# Reading a nanobody interface with PemK, mutation by mutation

The target is the growth inhibitor PemK from Alphaproteobacteria: MPLPAPRPGLVIGYEFLYREDAAAGRENAARPHPCAIVLVVGDHPGERVSVVAISHSPPAASAAHDYMRLTAADARQMGLDSGDHWVNLRDINSFDWPGYDLKPIAPGRSYVFGRMGRTAFERLVAALRARRGLKVLDRR

The starting binder is a 113-residue nanobody (VHH): EVQLVESGGGVVQPGGSLRLSCVASRITVSTLGMAWYRQTPGNQRDWLATIEFLGSTYYADSVKGRFTVSRDNAKNTVYLQMNSLRPEDTALYYCRDLYFDYWGQGTLVTVSS

This is the structural model for those sequences.
Amino acid sequence: MPLPAPRPGLVIGYEFLYREDAAAGRENAARPHPCAIVLVVGDHPGERVSVVAISHSPPAASAAHDYMRLTAADARQMGLDSGDHWVNLRDINSFDWPGYDLKPIAPGRSYVFGRMGRTAFERLVAALRARRGLKVLDRR
Amino acid sequence: EVQLVESGGGVVQPGGSLRLSCVASRITVSTLGMAWYRQTPGNQRDWLATIEFLGSTYYADSVKGRFTVSRDNAKNTVYLQMNSLRPEDTALYYCRDLYFDYWGQGTLVTVSS
């Protein structure tokens, strides 16, 4: 499978590690998630990339401020299924591209779901900029 | 549509300083992240510096300690302050919008005695 060039807004299959997993001593995620690239620094090869995870799981009401809901139109544009989608605003995984945890979205398939539209990406960036308590986890 | 316009290039002696400017239209430099590159004839563009949406800055080893990227959100402008310039810094300098991959036309910097 050819590796994609990393770009802000690209949505990839990635074995994302949450802060709770890291605190429990876990080095690997249980499974890949759709993850949006929010930052790419440097030149090929070995760009430094930062991603946030997207999941179907709605947050508890007490944690709603830690997530950004995607609209159905946003999800379709980025190649996600028809379910509900939430972007985790608490945790960032940062790694040197392509990283150890980049995975095809299905066996024999691309690494890429699609790309966030400008409006969705700008909303995500604004939400991340407004965060207090954002955690960056350095991955291999 | 997005336009990026670089300025501030010129001829300077070794050891000198220049400040480059990149004025953006139709995007907000604080939102999408911005980067500086340079190119010599016959070579690919080389990444130099990035300022990202949280305000953090990153530098290529070849310019770290000599170049500083910054932004002025009110003017929608990104700067590259270049100090201790060397002949090998002679190049066409570009700014780049990291989301849409728009490039400016470039501004020429020549470092010679």

The site on PemK includes a helical face running from Arg118 to Arg129, strand residues such as Val38, Leu39, Val41 and Arg115, and a loop carrying Arg7 and Pro8. Numbering is sequential along each chain and follows no antibody scheme. All structures and binding outcomes here come from computer prediction rather than experiment. Each candidate is made from, and compared with, the best design so far.

## The CDR loops around the helix

The first candidate changes binder leucine 54 to glycine, and much of the predicted affinity is lost. Leu54 in CDR2 rests against target Arg129, while the variant cannot be placed reliably. Glycine removes that side chain and frees the backbone, either of which could unsettle the loop.

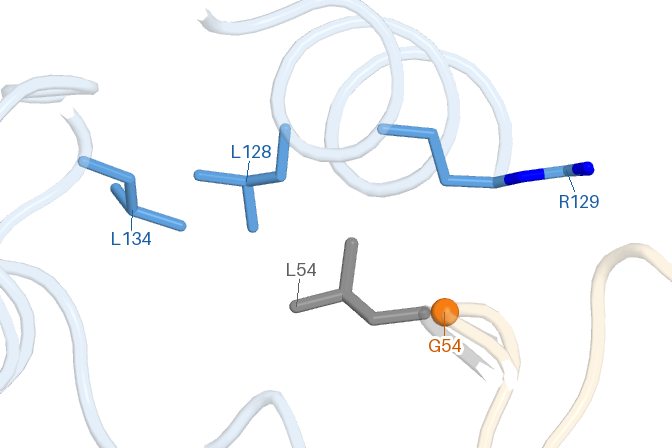
Leucine 54 to glycine, overlaid on the earlier pose near target Leu128, Arg129 and Leu134, with the old side chain gray, the new residue orange and the target blue. Only one of the repeated predictions is pictured each time, with dashes for its possible hydrogen bonds; some don't hold up in repeat predictions, and the text doesn't count them.

If the binder's CDR1 takes arginine 26 to tryptophan, the complex is predicted to form less readily. Arg26 makes a backbone hydrogen bond to target Arg118, and the variant's binding position is uncertain. Tryptophan could in principle keep a backbone bond, so the contacts don't explain this result.

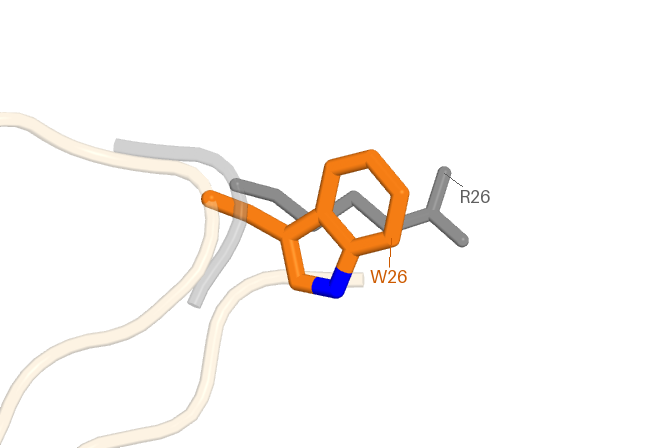
Arginine 26 to tryptophan, with no target residue near enough to draw.

Pairing binder tyrosine 58 to methionine with tyrosine 99 to tryptophan is likely a setback. Tyr58 in CDR2 covers target Val41. Tyr99 in CDR3 nestles among target Pro8, Arg115, Arg118 and Phe121, with hydrogen bonds to Arg115 and the Met116 backbone. No dependable complex emerges. Tryptophan may be too bulky here, but either mutation could be responsible.

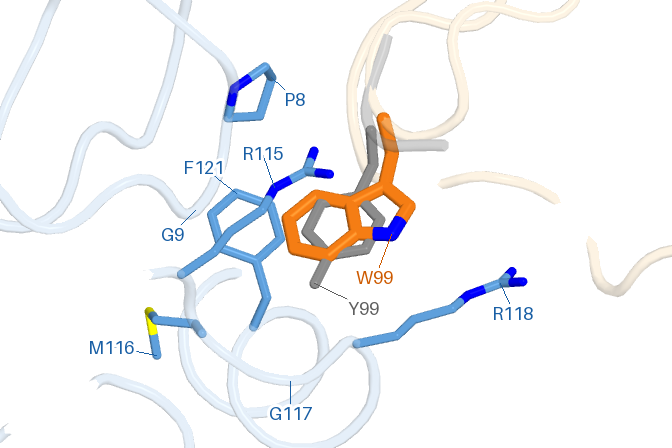
Tyrosine 99 to tryptophan among target Pro8, Arg115, Met116, Arg118 and Phe121.

## CDR2 and the patch around target Val125

As a result of binder phenylalanine 53 to lysine, predicted affinity drops sharply. Phe53 lies against target Val38, Val125, Leu128 and Arg129, and makes a backbone hydrogen bond to Arg129. The variant has no well-defined placement, plausibly because lysine brings a positive charge into a greasy patch bordered by arginine.

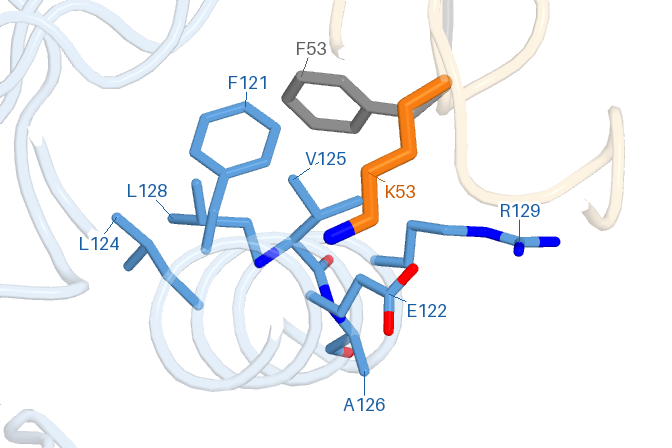
Phenylalanine 53 to lysine, overlaid on the earlier pose near target Val125, Leu128 and Arg129.

With binder phenylalanine 53 to tyrosine, the complex is expected to form less readily. Phenylalanine's nonpolar contacts give way to an unresolved arrangement. The only addition is a hydroxyl, which suggests little room, or no good hydrogen-bond partner, at the tip of the ring.

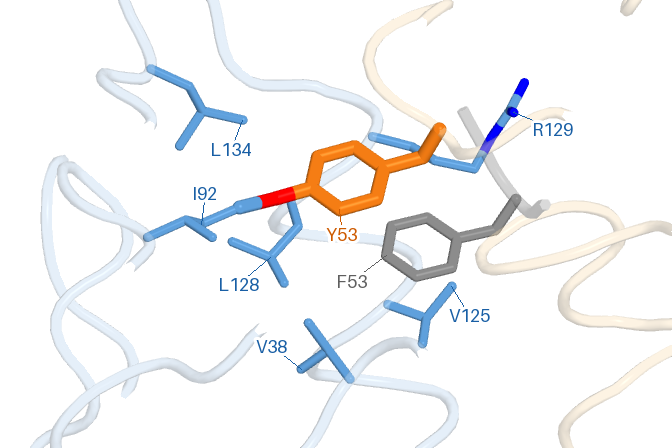
Phenylalanine 53 to tyrosine near target Val38, Ile92, Val125 and Leu128.

## CDR3, CDR1 and the helical face

Binder phenylalanine 100 to leucine is likely an improvement. Both side chains lean on target Arg118, so the contacts leave the cause open. Perhaps the smaller, more flexible leucine fits better along the arginine's hydrocarbon stem. This candidate becomes the best design so far, and Leu100 carries forward.

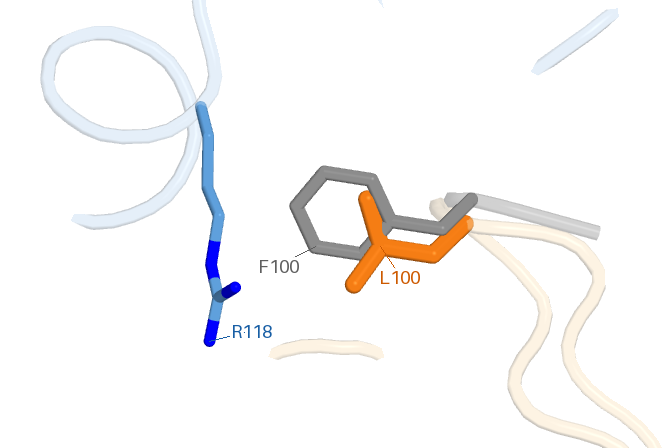
Phenylalanine 100 to leucine beside target Arg118.

Combining binder arginine 26 to lysine with tyrosine 99 to isoleucine brings a large loss of predicted affinity. Before the mutations, Arg26 has its backbone bond to target Arg118, and Tyr99 fills its niche while hydrogen bonding to the target's Met116 and Arg118 backbone. Afterward, the model cannot settle on a complex. Branched isoleucine may substitute poorly for a flat ring, though its effect can't be separated from the lysine's.

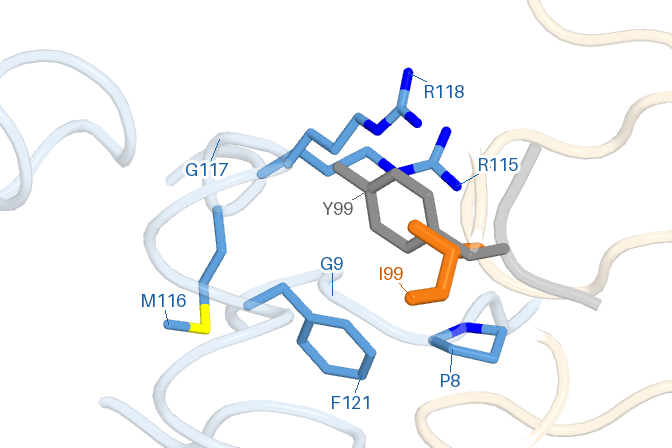
Tyrosine 99 to isoleucine among target Pro8, Arg115, Arg118 and Phe121.

If the binder undergoes threonine 31 to aspartate, the complex is predicted to form far less readily. Thr31 in CDR1 touches target Glu122 and Val125, and the variant's placement is unreliable. Aspartate would put a negative charge beside both a glutamate and a nonpolar valine, a likely mismatch with each.

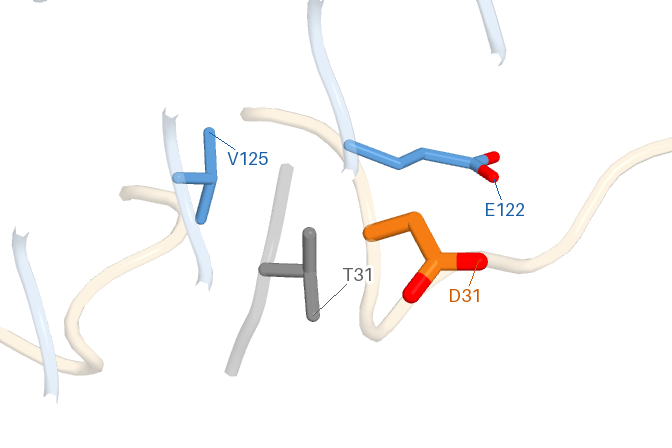
Threonine 31 to aspartate beside target Glu122 and Val125.

## The aromatic side chains of CDR2 and CDR3

Binder phenylalanine 53 to tryptophan is likely a step backward. Tryptophan keeps the contacts with target Val38, Val125, Leu128 and Arg129, and even adds a hydrogen bond to the Val38 backbone. However, binder Thr31 loses touch with target Val125. The larger ring may be crowding its CDR1 neighbor, at a cost the extra bond doesn't repay.

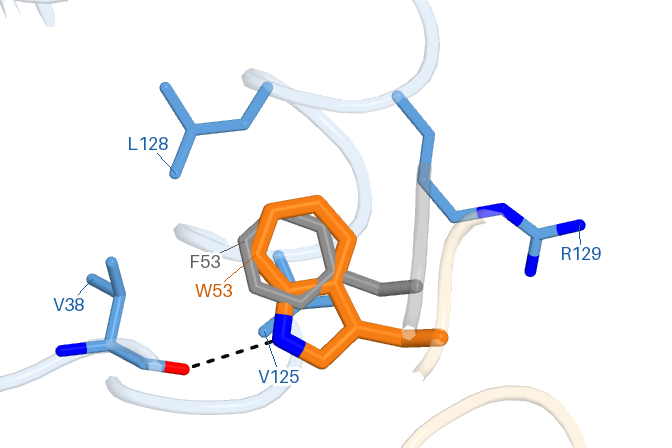
Phenylalanine 53 to tryptophan against target Val38, Val125, Leu128 and Arg129.

As a result of binder tyrosine 99 to phenylalanine, predicted affinity is gained. The ring stays against target Pro8, Arg118 and Phe121, picks up Gly9 and keeps the backbone bond to Arg115. It gives up its packing on Arg115 and the bonds to the Met116 and Arg118 backbone, while binder Asp101 loses its salt bridge to target Arg7. Apparently the fit of the ring matters more than those polar contacts. Phe99 joins Leu100 in the best design so far.

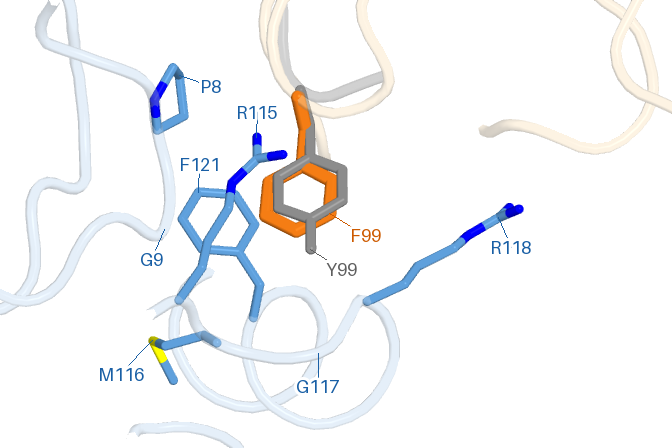
Tyrosine 99 to phenylalanine among target Pro8, Gly9, Arg115, Arg118 and Phe121.

## Where CDR2 meets strand and helix

When binder threonine 50 to lysine accompanies leucine 54 to lysine, the complex is expected to form much less readily. Thr50 sits on target Val41 and Leu54 on target Arg129, but the variant finds no convincing position. One new charge would face a nonpolar residue and the other a like charge, so either could do the damage.

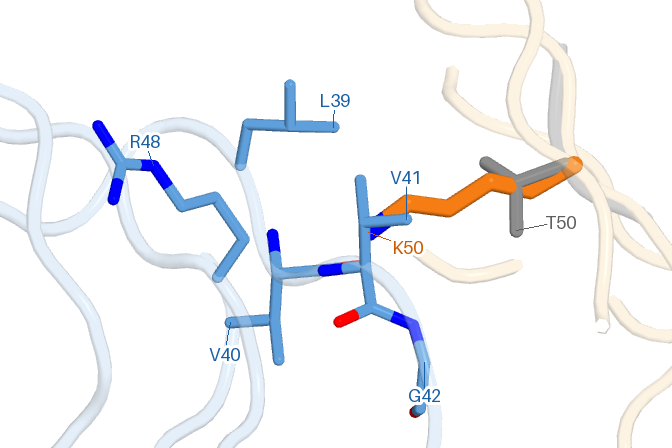
Threonine 50 to lysine, overlaid on the earlier pose near target Leu39, Val41 and Arg48.

Binder phenylalanine 53 to asparagine is likely a major setback. The ring that covers target Val38, Val125 and Leu128 is gone, and the resulting geometry is uncertain. A short polar amide probably can't fill that space or repay the cost of shedding its water.

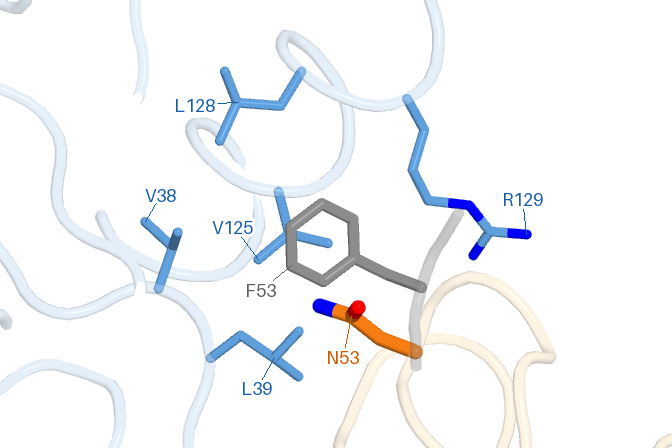
Phenylalanine 53 to asparagine near target Val38, Val125, Leu128 and Arg129.

Predicted affinity also falls steeply with binder phenylalanine 53 to glutamine. Again, no trustworthy arrangement replaces the ring's contacts. Glutamine reaches farther than asparagine, so length alone doesn't seem to make up for a missing nonpolar surface.

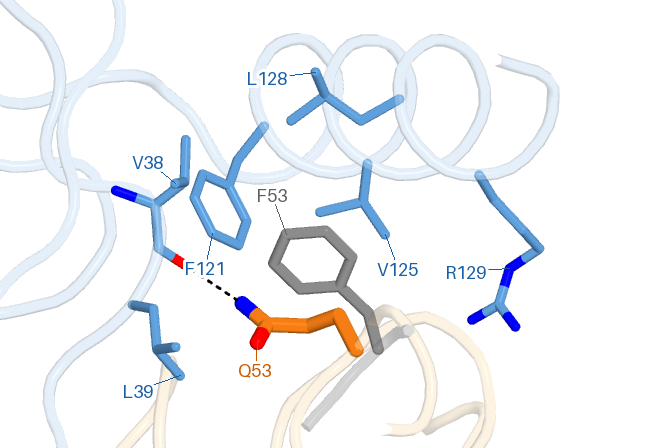
Phenylalanine 53 to glutamine near target Val38, Phe121, Val125 and Leu128.

If binder phenylalanine 53 to tyrosine is repeated, now alongside Phe99 and Leu100, the modelled complex forms far less readily. Phe53 holds the same patch as before, and the tyrosine variant again can't be positioned with confidence. The hydroxyl looks unwelcome in both backgrounds.

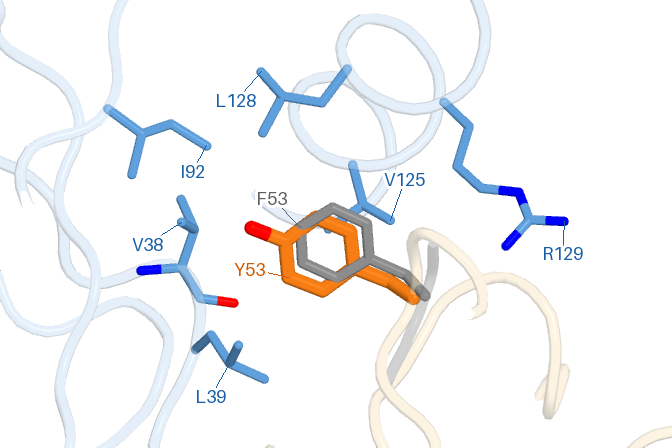
Phenylalanine 53 to tyrosine near target Val38, Leu39, Ile92, Val125 and Leu128.

## CDR1 on the helix and the edge of CDR3

Binder threonine 31 to serine together with leucine 100 to phenylalanine is likely a setback. Serine lacks threonine's methyl group and only grazes target Phe121, Glu122, Val125 and Arg129. Phe100 meets target Arg118 just as leucine does. Binder Phe99 regains its packing on target Arg115, and binder Asp101 its salt bridge to target Arg7, but these evidently don't compensate. Looser helix contact may contribute, although this candidate also undoes an earlier favorable mutation.

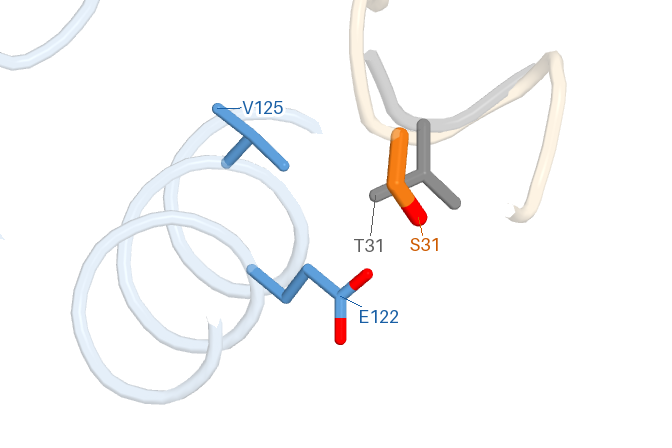
Threonine 31 to serine beside target Glu122 and Val125.

As a result of binder threonine 31 to leucine plus aspartate 101 to tyrosine, predicted affinity rises greatly. Where threonine touches target Glu122 and Val125, leucine spreads over Val125, Ala126 and Arg129. Asp101 only brushes target Arg7, whereas tyrosine lies against both Arg7 and Pro8.

Nearby binder residues adjust too. Ser30 gains a backbone hydrogen bond to target Arg129 as Phe53 lets go of that residue, Arg71 no longer sits near its like charge, and Phe99 packs against target Arg115 again. Broader packing at both positions is a plausible explanation, but neither mutation is tested alone. Both are kept.

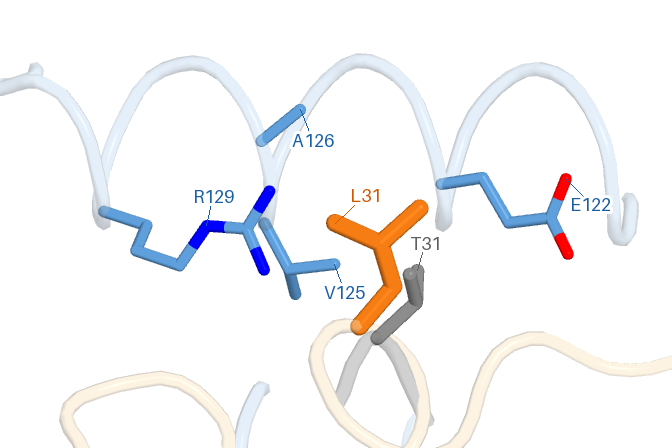
Threonine 31 to leucine against target Glu122, Val125, Ala126 and Arg129.

## What PemK wants from a binder

That candidate is the best overall, with a confidently modelled interface and far better predicted binding than the start. It carries Leu31, Phe99, Leu100 and Tyr101: EVQLVESGGGVVQPGGSLRLSCVASRITVSLLGMAWYRQTPGNQRDWLATIEFLGSTYYADSVKGRFTVSRDNAKNTVYLQMNSLRPEDTALYYCRDLFLYYWGQGTLVTVSS

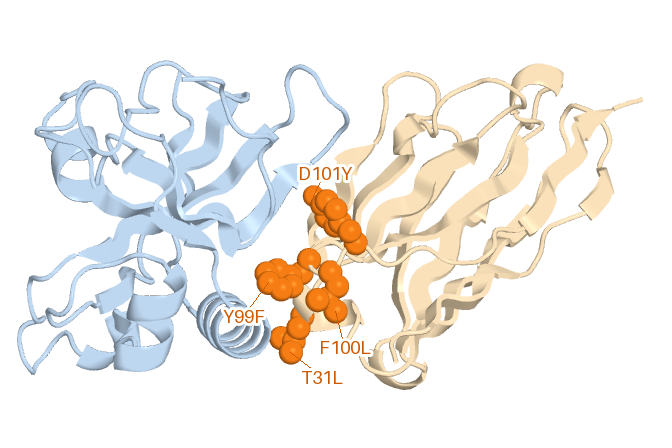
The whole final complex, with the target pale blue, the binder pale orange and the side chains that differ from the start as orange spheres.

The predictions favor two plain aromatic anchors on the binder. Phe53 covers target Val38, Val125 and Leu128, and outperforms every replacement tried. Phe99 sits among target Pro8, Arg115, Arg118 and Phe121, where it does better without a hydroxyl.

Around them, the models prefer binder Leu100 against target Arg118 and, as a pair, Leu31 on the helix with Tyr101 over target Arg7 and Pro8. Binder Leu54, now touching target Leu134, and Arg26 look worth keeping. Binder Trp47 and Tyr58 cover target Val41, though neither is tested on its own.

The predictions argue against polar, charged or larger side chains at binder position 53, aspartate at 31, glycine at 54, and lysines at 50 and 54 together. Despite its many arginines, this site appears to reward well-fitted, largely nonpolar packing more than extra hydrogen bonds or salt bridges.